A lone tryptophan, set in a short helix among tyrosine-bearing strands, marked the binding site on this target, a cyclophilin-like fold protein from Gammaproteobacteria. The starting nanobody surrounded it with framework, CDR2 and CDR3 residues.

Target sequence: MYNIRITIGDRVVSACLEDSAATRDFMAQLPLNLDLEDYSATEKIAYLPHKLATDGAPSGINPEVGDVTYYAPWGNLALFYRDFGYSSGLVRLGRITGGLEHLGYRGSKLVKIERVPGN

Starting nanobody: EVQLVESGGGVVQPGRSLRLSCAASGFTLSNYGLHWVRQAPGKGLEWIGNILQSGRTHYNPSLKSLVTISRDDSTNTLYLQMNSLRAEDTAIYYCAKGASIAAGPDNLEYFDYWGKGTLVTVSS

All structures and binding outcomes here were predicted by computer, and none was measured. Residues are numbered sequentially along each chain, without an antibody numbering scheme. Each candidate was made from the best design so far, called the reference, and compared with it.

## Candidate 1: G33N

G33N added an amide side chain in CDR1, where the Gly33 backbone hydrogen-bonded to target Tyr39. The candidate was flagged as probably looser than the reference in predicted binding. It could not be placed reliably on the target, so no contacts explained the loss.

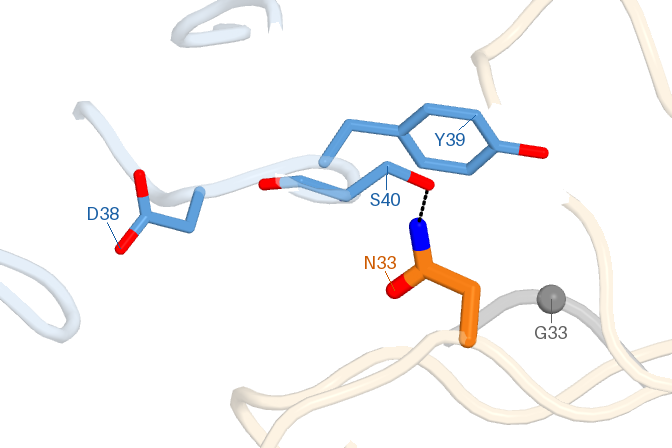
G33N near target Asp38, Tyr39 and Ser40, with the old side chain gray, the new one orange and target residues blue. In every panel, a dashed line is a polar contact in that particular model; only those that persist from model to model count as bonds in the text.

## Candidate 2: S100L and N107T

In CDR3, Ser100 had hydrogen-bonded to target Tyr39 and Glu43 and touched Phe84, while Asn107 had engaged target Ser87 and Ser88. With S100L and N107T on the binder, predicted binding went down. The pose was uncertain, and neither substitution could be blamed separately.

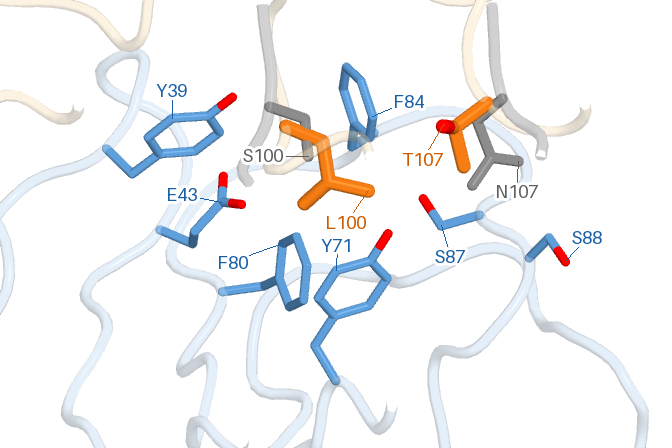
S100L and N107T with target Glu43, Phe84, Ser87 and Ser88.

## Candidate 3: L52W

L52W enlarged a CDR2 leucine that lay against target Tyr47 and Trp74. The computed outcome was negative for binding. No dependable pose emerged, though an indole may have been too bulky beside those two rings.

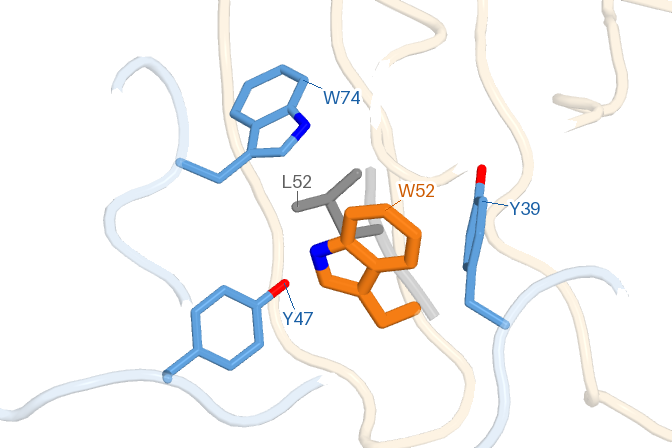
L52W with target Tyr39, Tyr47 and Trp74.

## Candidate 4: Y110N

Y110N replaced a CDR3 tyrosine that covered target Phe84, Gly85 and Tyr86 and hydrogen-bonded to the Tyr86 backbone. The predicted verdict was a large improvement, and this became the reference.

Asn110 kept contact with target Phe84 and hydrogen-bonded to Ser87. Binder Asn107 gained a bond to target Tyr71, although binder Ser100 and Ala102 each lost a backbone bond. A compact amide probably suited the serine-rich end of this loop better than a ring.

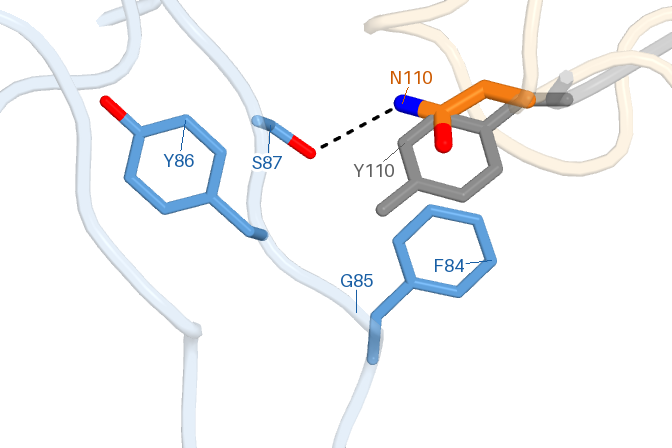
Y110N with target Phe84, Gly85, Tyr86 and Ser87.

## Candidate 5: I101P and N110Y

Binder Ile101 had nestled against target Tyr39, Ile45 and Trp74, its backbone bonding to Glu43 and Trp74. I101P replaced it, while N110Y restored tyrosine beside target Phe84 and Ser87. With both in place, predicted binding fell sharply. No pose was trustworthy; the reversal undid an earlier gain, and proline's share could not be separated here.

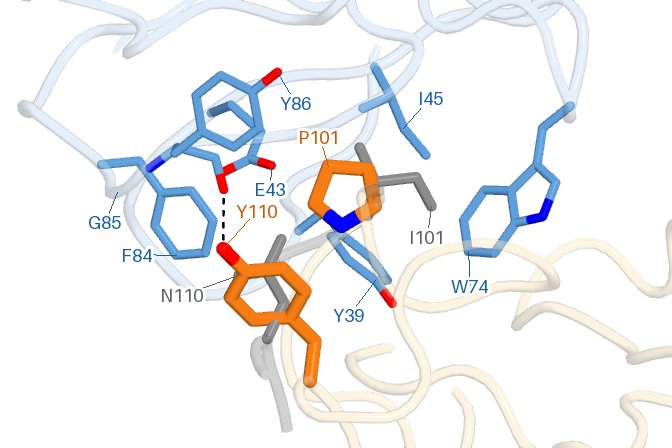
I101P and N110Y with target Tyr39, Glu43, Trp74 and Phe84.

## Candidate 6: A99G

A99G removed the CDR3 methyl group that rested on target Phe84. The prediction flagged it as probably much looser than the reference. Gly99 made a backbone hydrogen bond to target Thr42, while binder Gly98 lost its bond to target Tyr39. Alanine likely supplied a small hydrophobic contact and restrained the loop, which two consecutive glycines would leave more flexible.

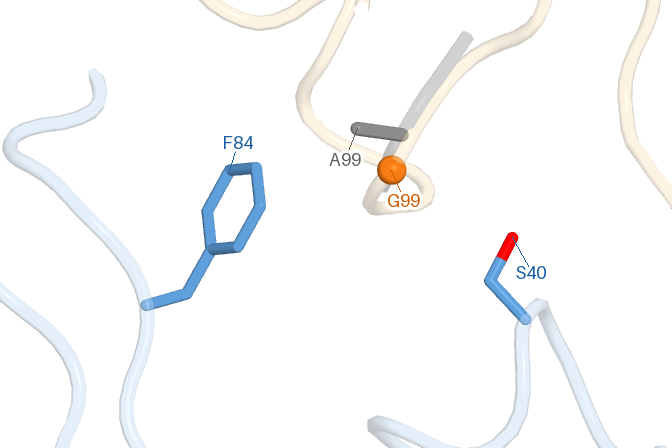
A99G with target Ser40 and Phe84.

## Candidate 7: G33I

G33I put a branched side chain on the CDR1 glycine whose backbone bonded to target Tyr39. Modelled binding was down against the reference. Ile33 leaned on that tyrosine without the bond, and hydrogen bonds from binder Gln53 to target Glu37 and from binder Asn110 to target Ser87 disappeared. Since asparagine had also lost, this position seemed to prefer no side chain.

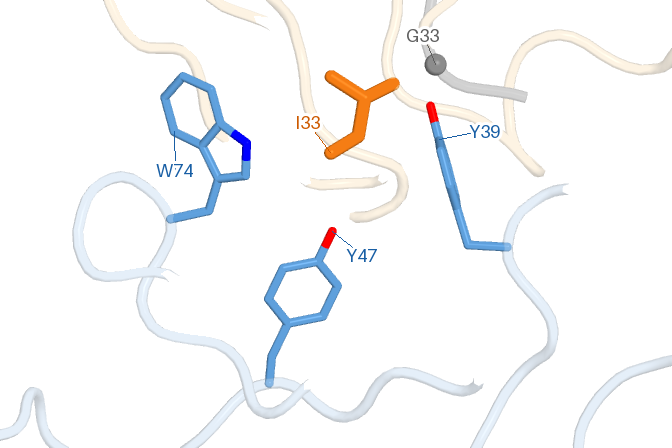
G33I with target Tyr39, Tyr47 and Trp74.

## Candidate 8: A102V

A102V enlarged a CDR3 alanine touching target Tyr71. Computed against the reference, the outcome was negative for binding. Val102 added a backbone bond to target Tyr71 and reached Phe84, Ser87 and Leu90, but binder Gly98 lost its bond to target Tyr39. The extra bulk may have shifted the loop at a cost that outweighed the new contacts.

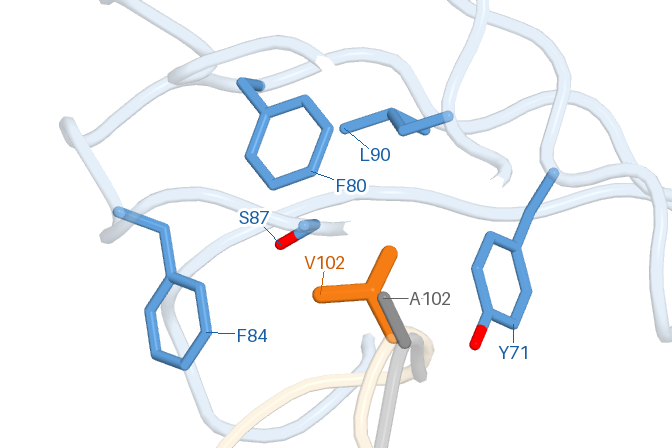
A102V with target Tyr71, Phe84, Ser87 and Leu90.

## Candidate 9: Y32L and S54I

Tyr32 in CDR1 had rested on target Ser40, and Ser54 in CDR2 had only grazed target Glu37 and Tyr47. When Y32L and S54I were introduced, the predicted verdict was improvement, and both were carried forward.

Leu32 touched target Tyr39 and Ser40 and took over the backbone bond to Tyr39 from binder Gly33. Ile54 settled against target Tyr47, to which binder Gln53 gained a hydrogen bond. Aliphatic side chains plausibly suited these aromatic rings, but this candidate alone could not apportion the credit.

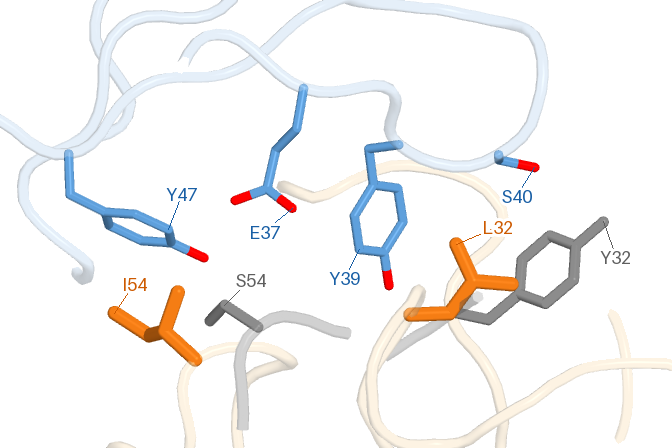
Y32L and S54I with target Glu37, Tyr39, Ser40 and Tyr47.

## Candidate 10: I54S

I54S returned the binder's isoleucine on target Tyr47 to serine, leaving binder Leu32 intact. With it in place, expected binding fell steeply. Ser54 still reached target Tyr47, but binder Gln53 lost its hold there and binder Leu32 lost its backbone bond. This suggested that hydrophobic cover from Ile54 had driven the previous gain.

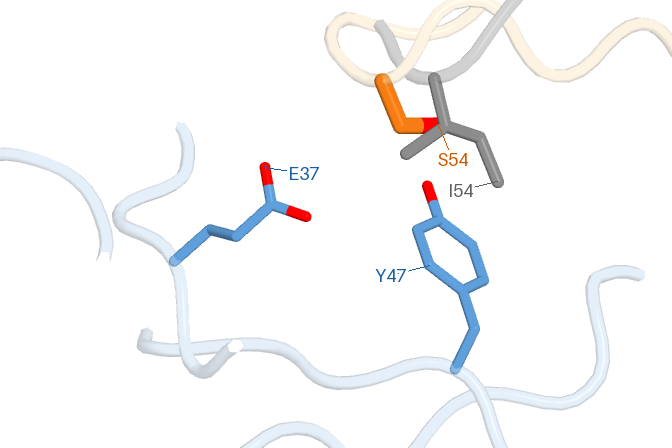
I54S with target Glu37 and Tyr47.

## Candidate 11: D106S

D106S removed a negative charge from a CDR3 residue that merely brushed target Ser88. It was flagged as probably looser in computed binding. Ser106 stayed equally peripheral, and binder Leu32 lost its bond to target Tyr39. The local contacts did not explain the result.

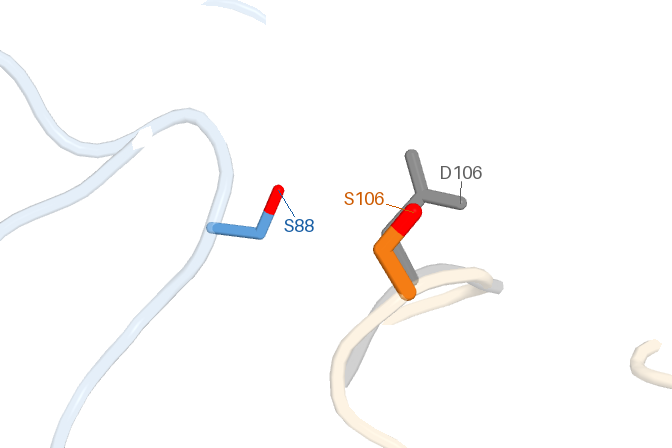
D106S with target Ser88.

## Candidate 12: R56G and I101V

Binder Arg56 had skimmed target Tyr47 and Trp74, while binder Ile101 sat among target Tyr39, Ile45 and Trp74. With R56G and I101V on the binder, predicted binding went far down. Gly56 made no consistent contact, and Val101 kept its backbone bonds but stopped packing against target Trp74, touching Asn76 instead. Either the shorter side chain or a more flexible CDR2 could have been responsible.

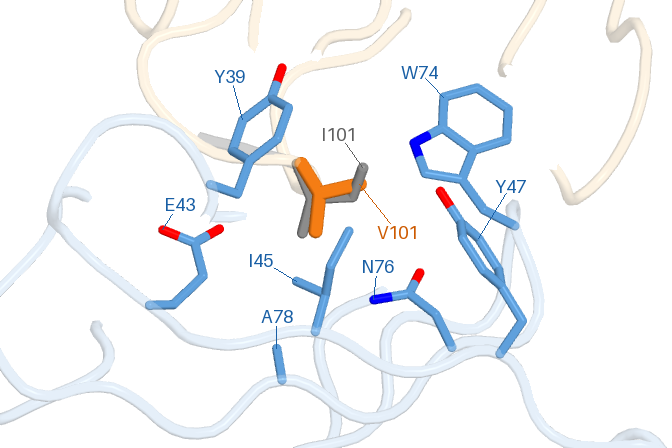
I101V with target Tyr39, Ile45, Trp74 and Asn76.

## Candidate 13: A102W

A102W placed the largest side chain where the binder's alanine met target Tyr71. The computed outcome was strongly negative for binding, and the complex had no reliable arrangement. Taken with valine's smaller loss, this pointed to limited room at the position.

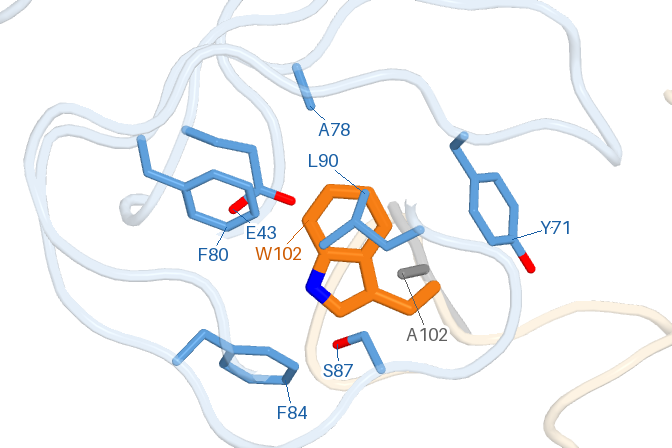
A102W with target Tyr71, Phe80, Phe84 and Leu90.

## Candidate 14: N50V and S100H

Binder Asn50 had flanked target Trp74, and binder Ser100 had bonded to target Glu43 and touched Phe84. Once N50V and S100H were introduced, the modelled verdict was impairment. Val50 still met target Trp74. His100 contacted target Phe80 and Phe84 and bonded to Ser87 instead of Glu43. Losing the hydroxyl–carboxylate pairing may have mattered, but neither substitution was tested alone.

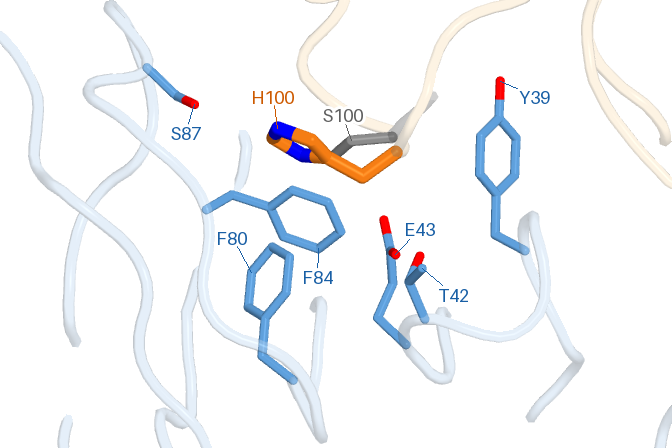
S100H with target Glu43, Phe80, Phe84 and Ser87.

## Candidate 15: G98F

G98F added a ring to a CDR3 glycine in faint contact with target Tyr39. With it in place, predicted binding fell a long way. Phe98 hardly engaged target Tyr39 or Ser40, and binder Leu32 and Asn110 lost their hydrogen bonds while binder Ala99 and Ala102 gained backbone ones. The ring probably rearranged the loop without finding a pocket.

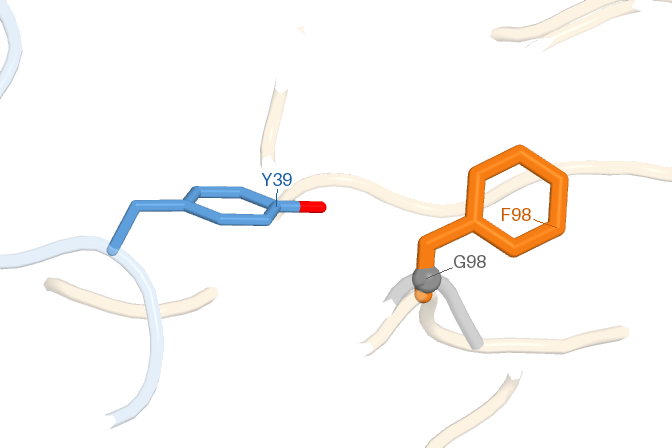
G98F with target Tyr39.

## Candidate 16: I101P

I101P, this time alone, replaced the binder isoleucine that touched target Tyr39, Ile45 and Trp74 and made backbone bonds to Glu43 and Trp74. The prediction flagged it as probably far looser than the reference. No credible pose resulted. Proline lacks an amide hydrogen and constrains the chain, so it likely disturbed both bonding and packing.

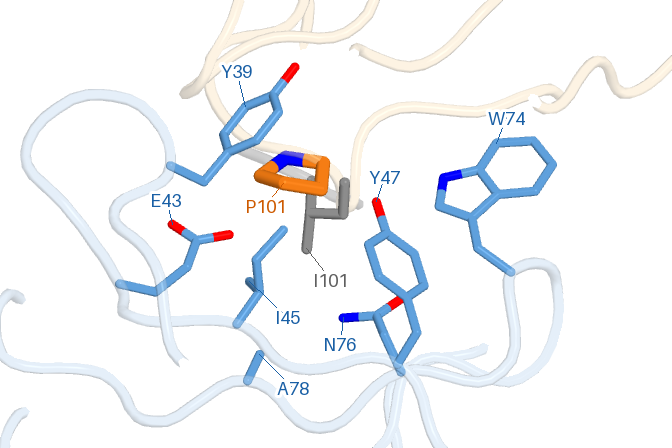
I101P laid onto the earlier design's pose, with target Tyr39, Glu43, Ile45 and Trp74.

## Candidate 17: Q53G

Q53G removed a CDR2 side chain that both touched and hydrogen-bonded to target Glu37 and Tyr47. Predicted binding went up, and the substitution was kept. Gly53 had no persistent contact with the target, so contacts did not explain the gain. Glycine may have eased the turn beside binder Ile54, or glutamine's bonds may not have repaid the cost of shedding water.

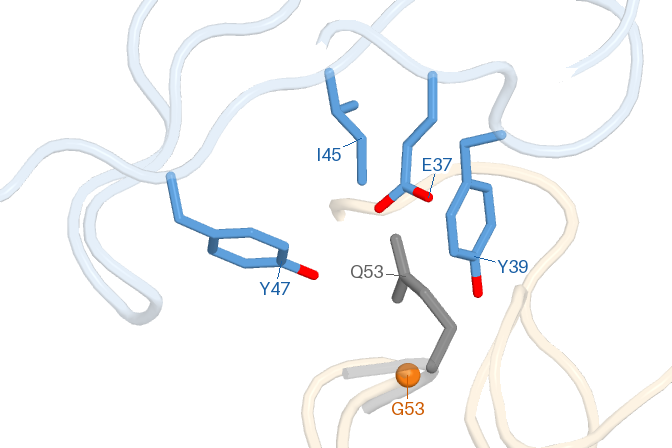
Q53G with target Glu37, Tyr39, Ile45 and Tyr47.

## The best design and what the target favored

Candidate 17 was the best overall, carrying Y32L, Q53G, S54I and Y110N. It was predicted to bind far better than the start, with a confidently modelled interface.

Final nanobody: EVQLVESGGGVVQPGRSLRLSCAASGFTLSNLGLHWVRQAPGKGLEWIGNILGIGRTHYNPSLKSLVTISRDDSTNTLYLQMNSLRAEDTAIYYCAKGASIAAGPDNLENFDYWGKGTLVTVSS

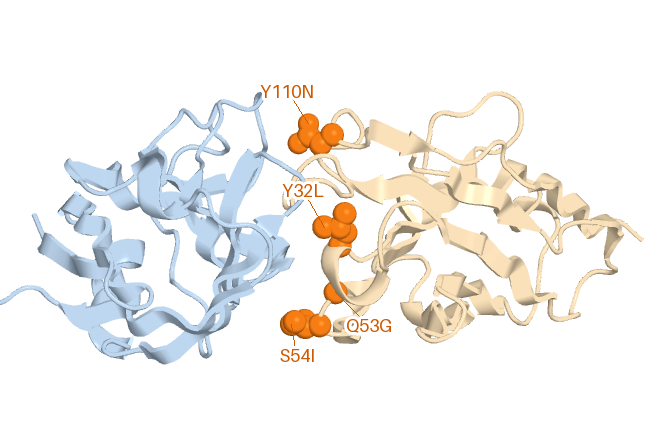
The whole final complex, with the target pale blue, the binder pale orange and side chains that differ from the start as orange spheres.

The predictions favored hydrophobic cover for the target's aromatic residues. Binder Ile101 anchored the interface at target Tyr39, Ile45 and Trp74, with its backbone free to hydrogen-bond. Binder Trp47, Asn50, Leu52 and His58 surrounded target Trp74, and binder Leu52 and Ile54 covered target Tyr47. Binder Leu32 engaged target Tyr39, though its own benefit was never shown.

Around target Glu43, Tyr71 and the Phe84 loop, the predictions favored small or polar binder residues: alanine at 99 and 102, asparagine at 110 and, on evidence from paired substitutions only, Ser100 and Asn107. Elsewhere they preferred glycine at 33, 53 and 98 and aspartate at 106. They argued against proline at 101, added bulk at 33, 52, 98 or 102, and trimming Ile54 or Ala99.